Engineer: The binder covers a helix and nearby loops on a Cyprininae target, the PAR14-like first RRM domain-containing protein. That surface has an exposed isoleucine amid polar side chains, with lysines at either end.

The target sequence is MDEYPYPITVEGNWESEQAKSVKNKLQIYFQSKKKSQGGDCAVKYDDKSNSATILFKSSDIRDGVLSKAEHIITIDNQQTKLKVYKPSDIEEQADSTGQQVSRLITKCRIRTTMLL

The starting minibinder, 75 residues long, is PSIVQILYELFKDYLDPIELIIFILFLLELRYLDRNGLSKYFEKAVDYYSELYSKSYSRMRGFFKIMKDIFEDYN

Here is the predicted structure of the unmutated complex.
């Protein structure tokens, strides 16, 4: 039974035919402390969205990965930038529909995550 | 390129020093198997090294799992 409870979502620009190679490269990358600040993890790849969920064993490690400003991997000798976020990071604009789920949304008392 | 070279290039930049040492030992074993016509035993070698080192270096289990997947593609 997997015990990897701390997810992040990873998106990037690659073709769906590369999914297996990308899944492997993502696991190698996010297991590498020196490259990603990550660690022991599992990867679930979603073919429909060309995105992946990386599941870590420790919230400290998952948060360290999120704190790194930029994640880059190489696919076919081309550097590819990764979009890395918690599944809930998109909720900064999802506030009016769910009052009971918005208690930390008011934390957006200025999150610079609202990028231009 | 040989399987040993493929694995080396894929992992060399991502491993901490101790993980790299374990990985190089594994690559030497693969090279021995390959040079002696024993490539059918690559997956058993992965299983052996994974069991031997994964308790002390749990990330090595994930790395070895990826290597088994690559062996399937290499064939």
């Amino acid at each position: 039974m997997d015990e990897y409870p701390y997810p992040i979502t990873v998106e990037g620009n690659w073709e769906s035919e590369q999914a297996k190679s990308v899944k492997n490269k993502l696991q190698i990358y996010f297991q590498s402390k020196k490259k990603s600040q990550g660690g022991d993890c599992a990867v679930k790849y979603d073919d429909k969205s060309n995105s992946a969920t990386i599941l870590f064993k420790s919230s400290d490690i998952r948060d360290g990965v999120l704190s790194k400003a930029e994640h880059i991997i190489t696919i076919d000798n081309q550097q590819t930038k990764l979009k890395v976020y918690k599944p809930s990071d998109i909720e900064e604009q999802a506030d009016s529909t769910g009052q009971q789920v918005s208690r930390l949304i008011t934390k957006c008392r200025i999150r610079t995550t609202m990028l231009l | 390129p040989s399987i040993v070279q493929i694995l080396y290039e894929l992992f060399k930049d991502y491993l901490d020093p101790i993980e790299l040492i374990i990985f190089i030992l594994f690559l030497l074993e693969l090279r021995y198997l390959d040079r002696n016509g024993l490539s059918k035993y690559f997956e058993k070698a992965v299983d052996y090294y994974s069991e031997l080192y994964s308790k002390s270096y749990s990330r090595m289990r994930g790395f070895f799992k990826i290597m088994k997947d690559i062996f399937e593609d290499y064939n």

How do they meet?

Analyst: Binder L10 and F11 in helix 1, Y14 in the following loop, and F63 and I66 in helix 4 surround target I28. Binder R59 hydrogen bonds with target Q31, while binder D69 and D73 form salt bridges with target K20. All structures and changes in binding described here are predictions, not measurements.

Engineer: Take the best binder so far as the parent sequence for each mutant. What does F11M/Y14S/R61Y do?

Analyst: It is predicted to be strongly deleterious. In the parent sequence, F11 touches target I28, Y14 lies across target I28, Y29, S32 and K35, and R61 hydrogen bonds to target Y4. The mutant has no reliable pose, but losing both rings beside I28 is a plausible cost.

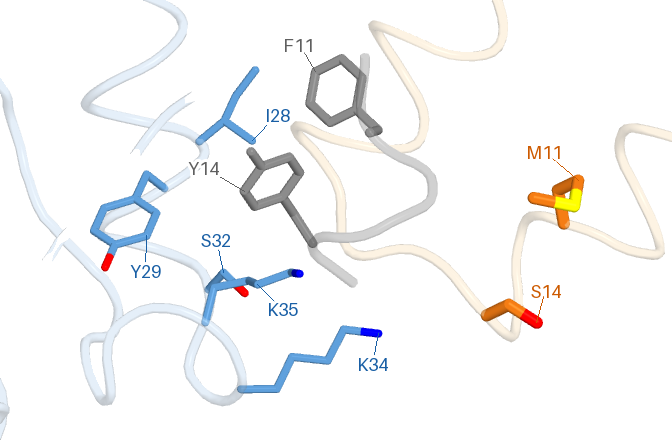
Y14S and F11M overlaid on the parent pose near target I28, Y29 and S32, with old side chains gray, new ones orange and target residues blue. The close-ups each come from a single predicted structure, whose polar contacts are dashed; the description keeps to bonds found in a majority of the models.

Engineer: And F11W/R59H/R61M?

Analyst: It scores far below the parent sequence and cannot be placed confidently. Tryptophan may crowd target I28, while replacing the arginines may sacrifice hydrogen bonds to target Q31 and Y4. These effects cannot be separated.

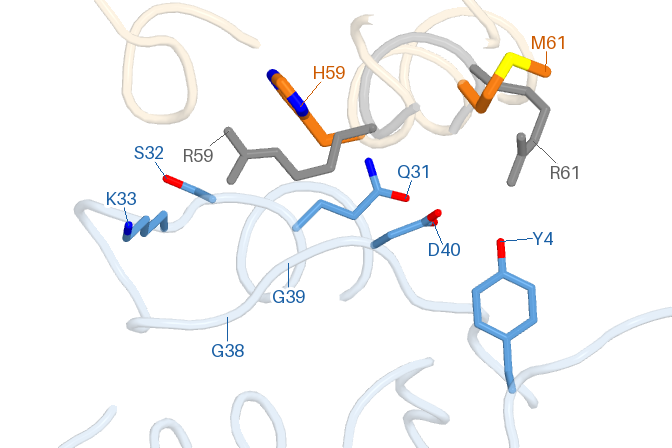
R59H and R61M overlaid on the parent pose near target Y4, Q31 and D40.

Engineer: What about R61V/F63I?

Analyst: The pair is predicted to weaken binding greatly. The parent's F63 ring rests against target I28 and Q31. The new contacts are uncertain, but isoleucine lacks that flat face, and two beta-branched residues may unsettle helix 4.

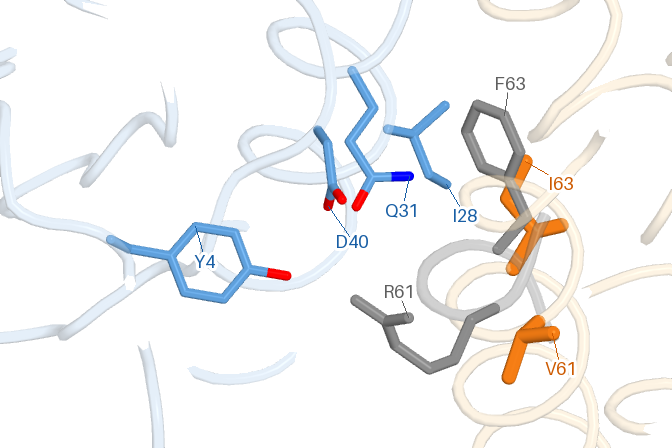
F63I and R61V overlaid on the parent pose near target Y4, I28 and Q31.

Engineer: How does S58H/F63S/I66H fare?

Analyst: It scores far lower, with no dependable pose. It replaces S58, which hydrogen bonds to target D40, and makes two hydrophobic neighbors of target I28 polar, probably leaving that isoleucine poorly covered.

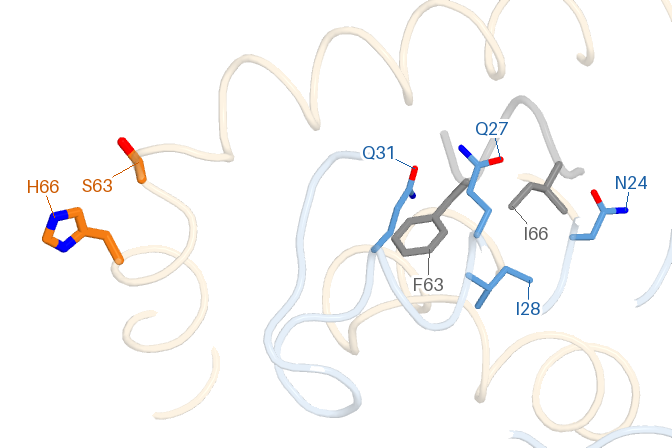
I66H and F63S overlaid on the parent pose near target Q27, I28 and Q31.

Engineer: What happens with Y14N/R59D/G62S?

Analyst: It is predicted to be deleterious, and its placement is unresolved. Asparagine is unlikely to match the broad packing of Y14, and aspartate puts negative charge where R59 lies against target D40. Binder G62 only grazes target Q27 and Q31, so serine's role is unclear.

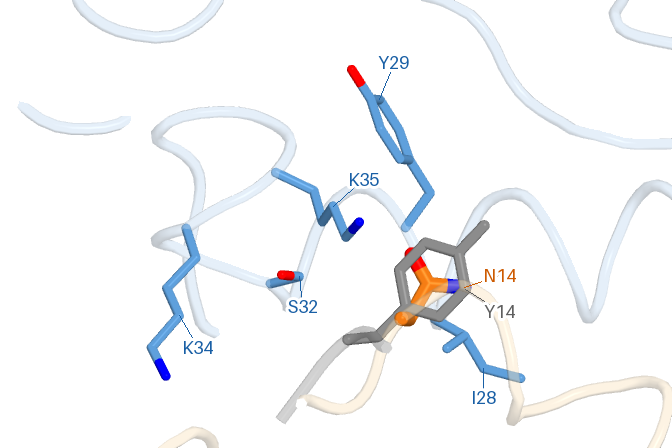
Y14N beside target I28, Y29, S32 and K35.

Engineer: And L10F/L15Q/I66Q?

Analyst: Predicted binding is much weaker. Binder L10 and I66 both touch target I28 in the parent sequence, and L15 makes a backbone hydrogen bond with target K34. Without a trustworthy pose, extra bulk at 10 and polarity at 66 are only possible causes.

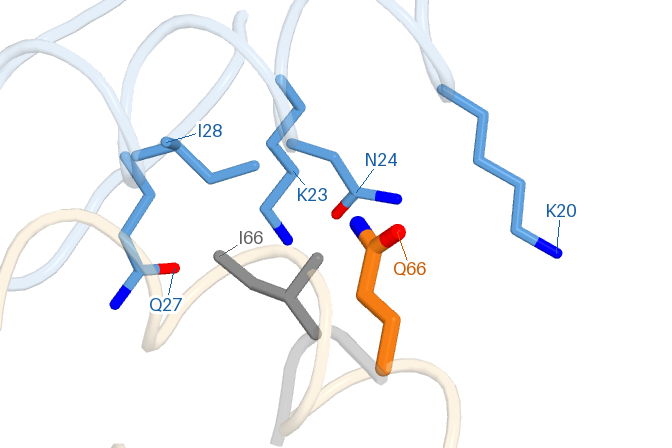
I66Q overlaid on the parent pose near target N24, Q27 and I28.

Engineer: What does F11Y/D69G/I70R give?

Analyst: It scores far below the parent sequence, and its contacts cannot be assigned. Glycine removes the carboxylate that engages target K20 and N24 and may loosen helix 4. Arginine at 70 adds positive charge near a lysine-rich surface, which may repel it.

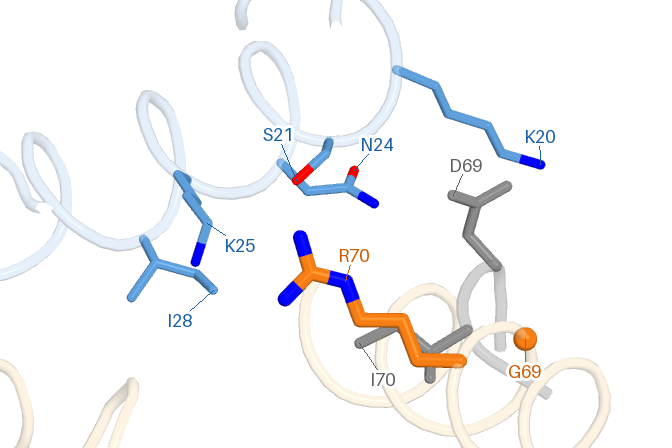
D69G and I70R overlaid on the parent pose near target K20, N24 and K25.

Engineer: What about R59L/F63Y?

Analyst: It is predicted to be beneficial and becomes the parent sequence. Binder L59 keeps packing against target Q31 but gives up arginine's hydrogen bonds. Binder Y63 still touches target I28 and adds a hydrogen bond to its backbone. The binder shifts, losing the backbone bonds from Y14 and L15 to target S32 and K34, and the D69 salt bridge to target K20. The contacts alone do not explain the gain.

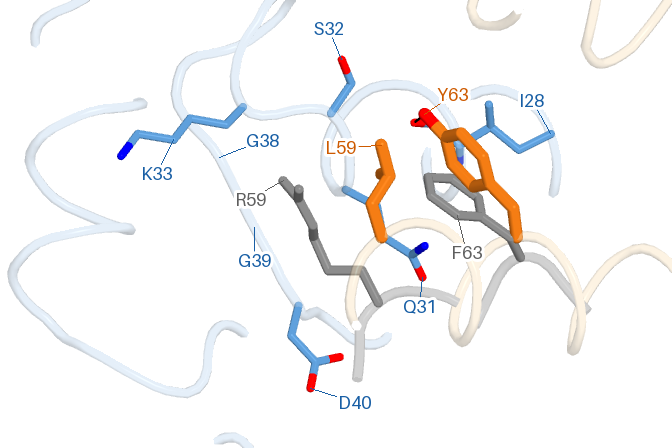
R59L and F63Y beside target I28, Q31 and D40.

Engineer: How does L25E/R61K compare?

Analyst: It scores far lower and has no clear binding mode. Neither binder position steadily touches the target in this parent, so lost contacts offer no explanation. A charge replacing leucine in helix 2 might disturb the binder's own fold.

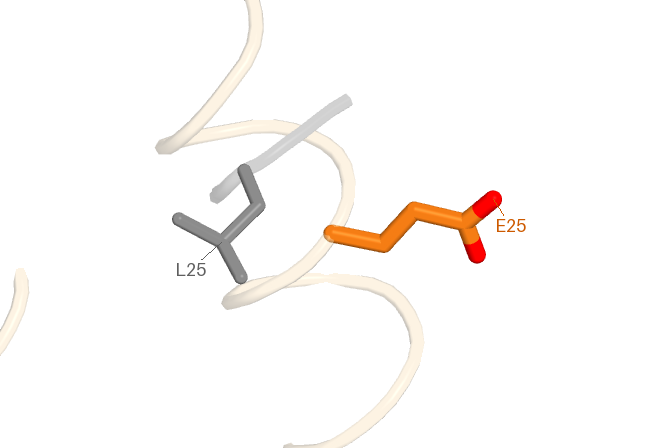
L25E overlaid on the parent pose, with no target residue close enough to draw.

Engineer: And L10E/Y63F/I66A?

Analyst: That combination is predicted to be strongly deleterious. It puts a charge where L10 touches target N24 and I28, removes the Y63 hydroxyl, and shortens a side chain facing target Q27 and I28. With the pose uncertain, no single substitution can be blamed.

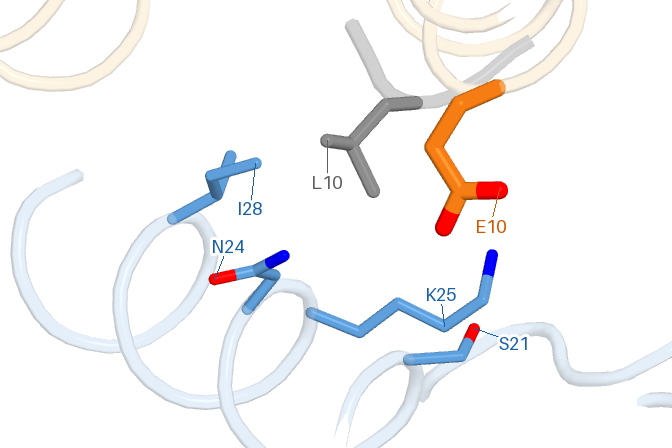
L10E overlaid on the parent pose near target N24, K25 and I28.

Engineer: What about L10E/L59R/I66V?

Analyst: It scores below the parent sequence. Binder E10 forms a salt bridge with target K25 and still touches I28, R59 makes a backbone hydrogen bond with target Q31, and V66 meets target N24, Q27 and I28. However, Y63 loses its bond to the target backbone, which may offset those additions.

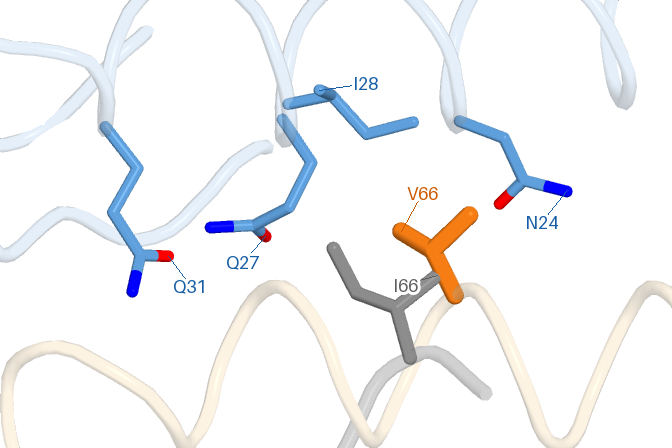
I66V beside target N24, Q27 and I28.

Engineer: What does L10S/D13K/I66T do?

Analyst: It is predicted to weaken binding sharply, leaving no convincing pose. Two hydrophobic partners of target I28 become small and polar. Binder D13, which has a backbone hydrogen bond with target K35, reverses charge and may be repelled by that lysine.

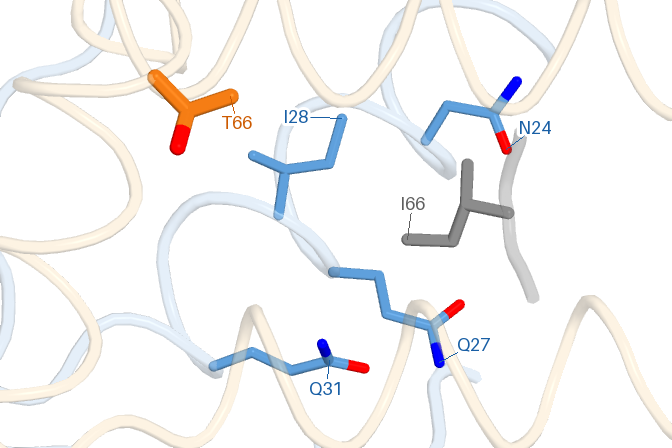
I66T overlaid on the parent pose near target N24, Q27 and I28.

Engineer: And L59R/Y63F/I66A?

Analyst: It scores above the parent sequence and replaces it. Binder R59 makes a backbone hydrogen bond with target Q31, F63 spreads over target I28, Q31 and S32, and A66 still reaches target Q27 and I28. The pose shifts, restoring the bonds from Y14, L15 and R61 to target S32, K34 and Y4, while L10 leaves target I28.

This mutant differs from the start only by I66A, so alanine is favored over isoleucine in that background, perhaps because it lets helix 4 sit more comfortably against the target.

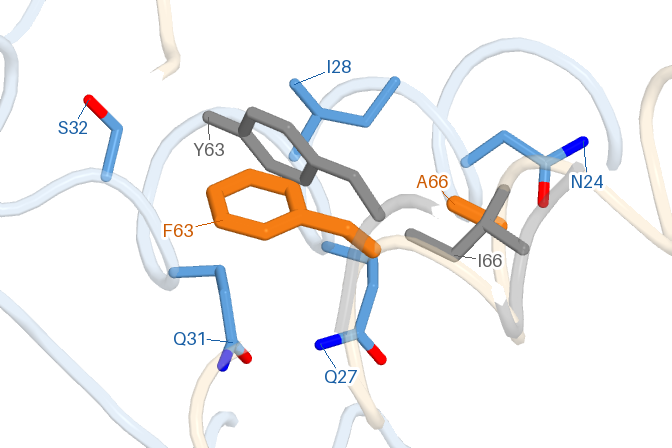
I66A and Y63F beside target Q27, I28, Q31 and S32.

Engineer: How does K12W/I70Q fare?

Analyst: It is predicted to be strongly deleterious. Binder K12 only brushes target K34, and tryptophan finds no lasting partner. Binder Q70 trades packing against target N24 for a hydrogen bond. Binder D13 gains a salt bridge to target K35 as L15 loses its bond to target K34. These exchanges do not readily explain so large a drop.

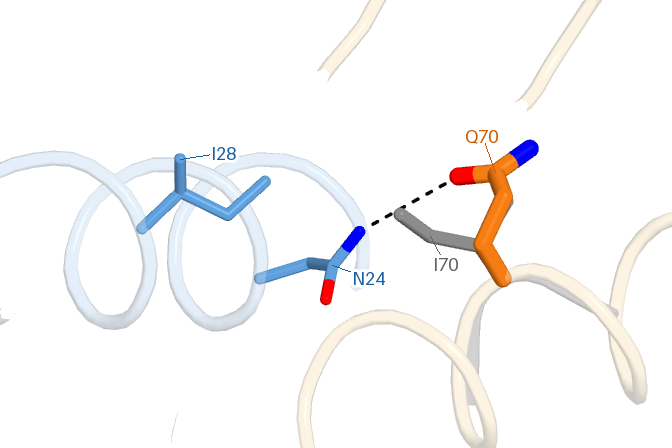
I70Q beside target N24 and I28.

Engineer: What about Y14Q/R59V/K65R?

Analyst: It scores far lower and cannot be positioned reliably. Binder R59 has a backbone bond with target Q31 in the parent, while K65 scarcely reaches target Q27. Losing the Y14 ring over target I28 and Y29 is a likely contributor, consistent with the serine and asparagine mutants, though none isolates it.

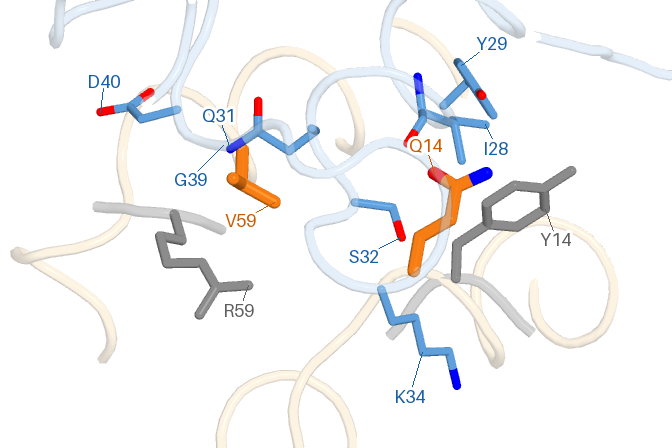
Y14Q and R59V overlaid on the parent pose near target I28, Y29 and Q31.

Engineer: And D13Q/D69E/D73N?

Analyst: Predicted binding falls steeply, and the geometry is uncertain. Asparagine cannot keep the D73 salt bridge to target K20, and glutamine at 13 removes an acid near target K34. The binder probably complements the target's lysines less well.

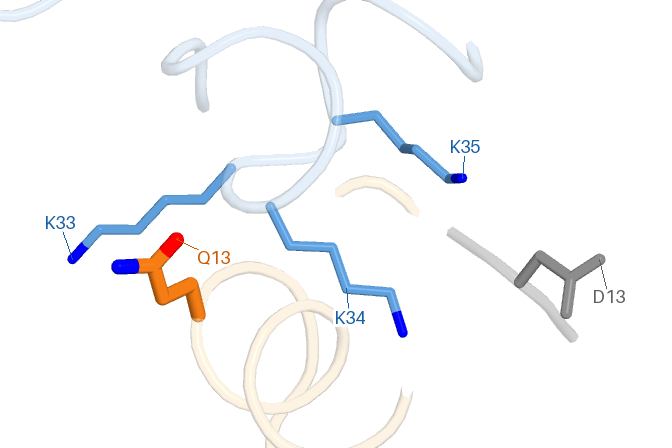
D13Q overlaid on the parent pose near target K33, K34 and K35.

Engineer: What does L10E/D69N/F71I give?

Analyst: It is predicted to strengthen binding greatly and becomes the parent sequence. Where L10 only grazes target K25, E10 forms a salt bridge with it and also lies against I28. Binder N69 turns a marginal contact with target N24 into a hydrogen bond, and A66 gains a backbone bond to the same residue. The L15 bond to target K34 goes, as does packing of A66 against target Q27 and I70 against target N24.

Neither residue at binder position 71 steadily touches the target. The new polar contacts plausibly drive the gain, but E10 also appears in two lower-scoring mutants, so context seems to matter.

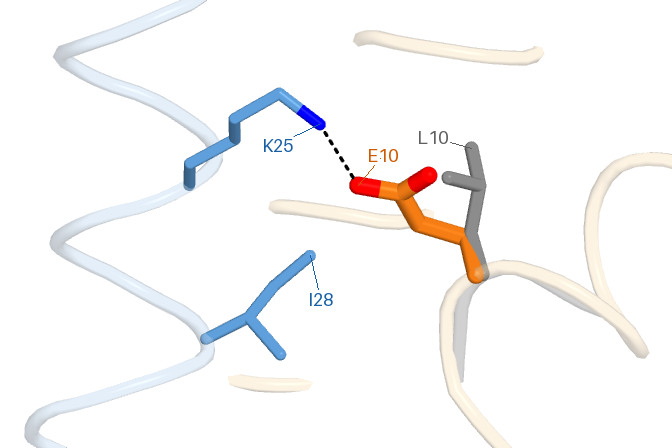
L10E beside target K25 and I28.

Engineer: And E10Y/F63H/A66L?

Analyst: It scores far below the parent sequence. Binder Y10 touches target N24 and K25 without the salt bridge, and H63 hydrogen bonds to target Q31 but leaves I28 and S32. Binder L66 touches target N24, Q27 and I28, yet the backbone bond at 66 disappears, along with the hydrogen bonds from R59 and N69. Its bulk may hold helix 4 away.

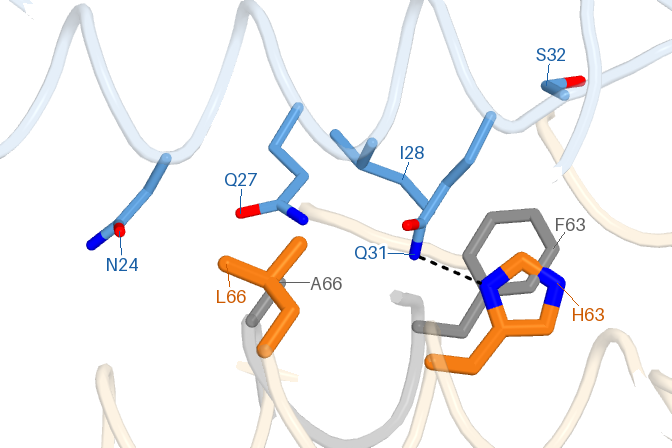
A66L and F63H beside target N24, I28 and Q31.

Engineer: Which sequence ranks highest overall?

Analyst: The one carrying L10E/I66A/D69N/F71I, which scores far above the start and has a confidently predicted interface.

Its sequence is PSIVQILYEEFKDYLDPIELIIFILFLLELRYLDRNGLSKYFEKAVDYYSELYSKSYSRMRGFFKAMKNIIEDYN

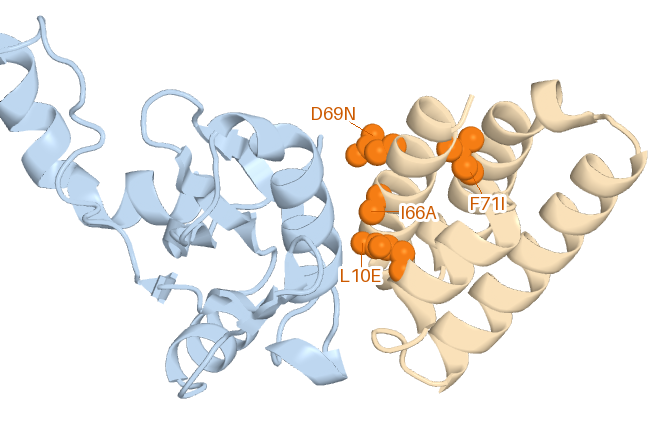
The whole final complex, with the target pale blue, the binder pale orange and side chains that differ from the start as orange spheres.

Engineer: What does this target want from a binder?

Analyst: The predictions favor hydrophobic cover for target I28, with the rings of binder F11, Y14 and F63 and a small alanine at 66. Tyrosine also serves at 63 when paired with L59. Around that center, they favor acidic E10 and D73 facing target K25 and K20, and the N69 amide facing target N24. Binder R59 keeps a backbone bond with target Q31, and R61 pairs with target D40 despite the like charge of target K57 nearby.

They disfavor mutants that strip the ring from 14, put small or polar residues such as serine or histidine at 63, make 66 polar, or shift the charge toward positive beside the target's lysines. Because the substitutions come in groups, most of these preferences are better supported as a combination than one position at a time.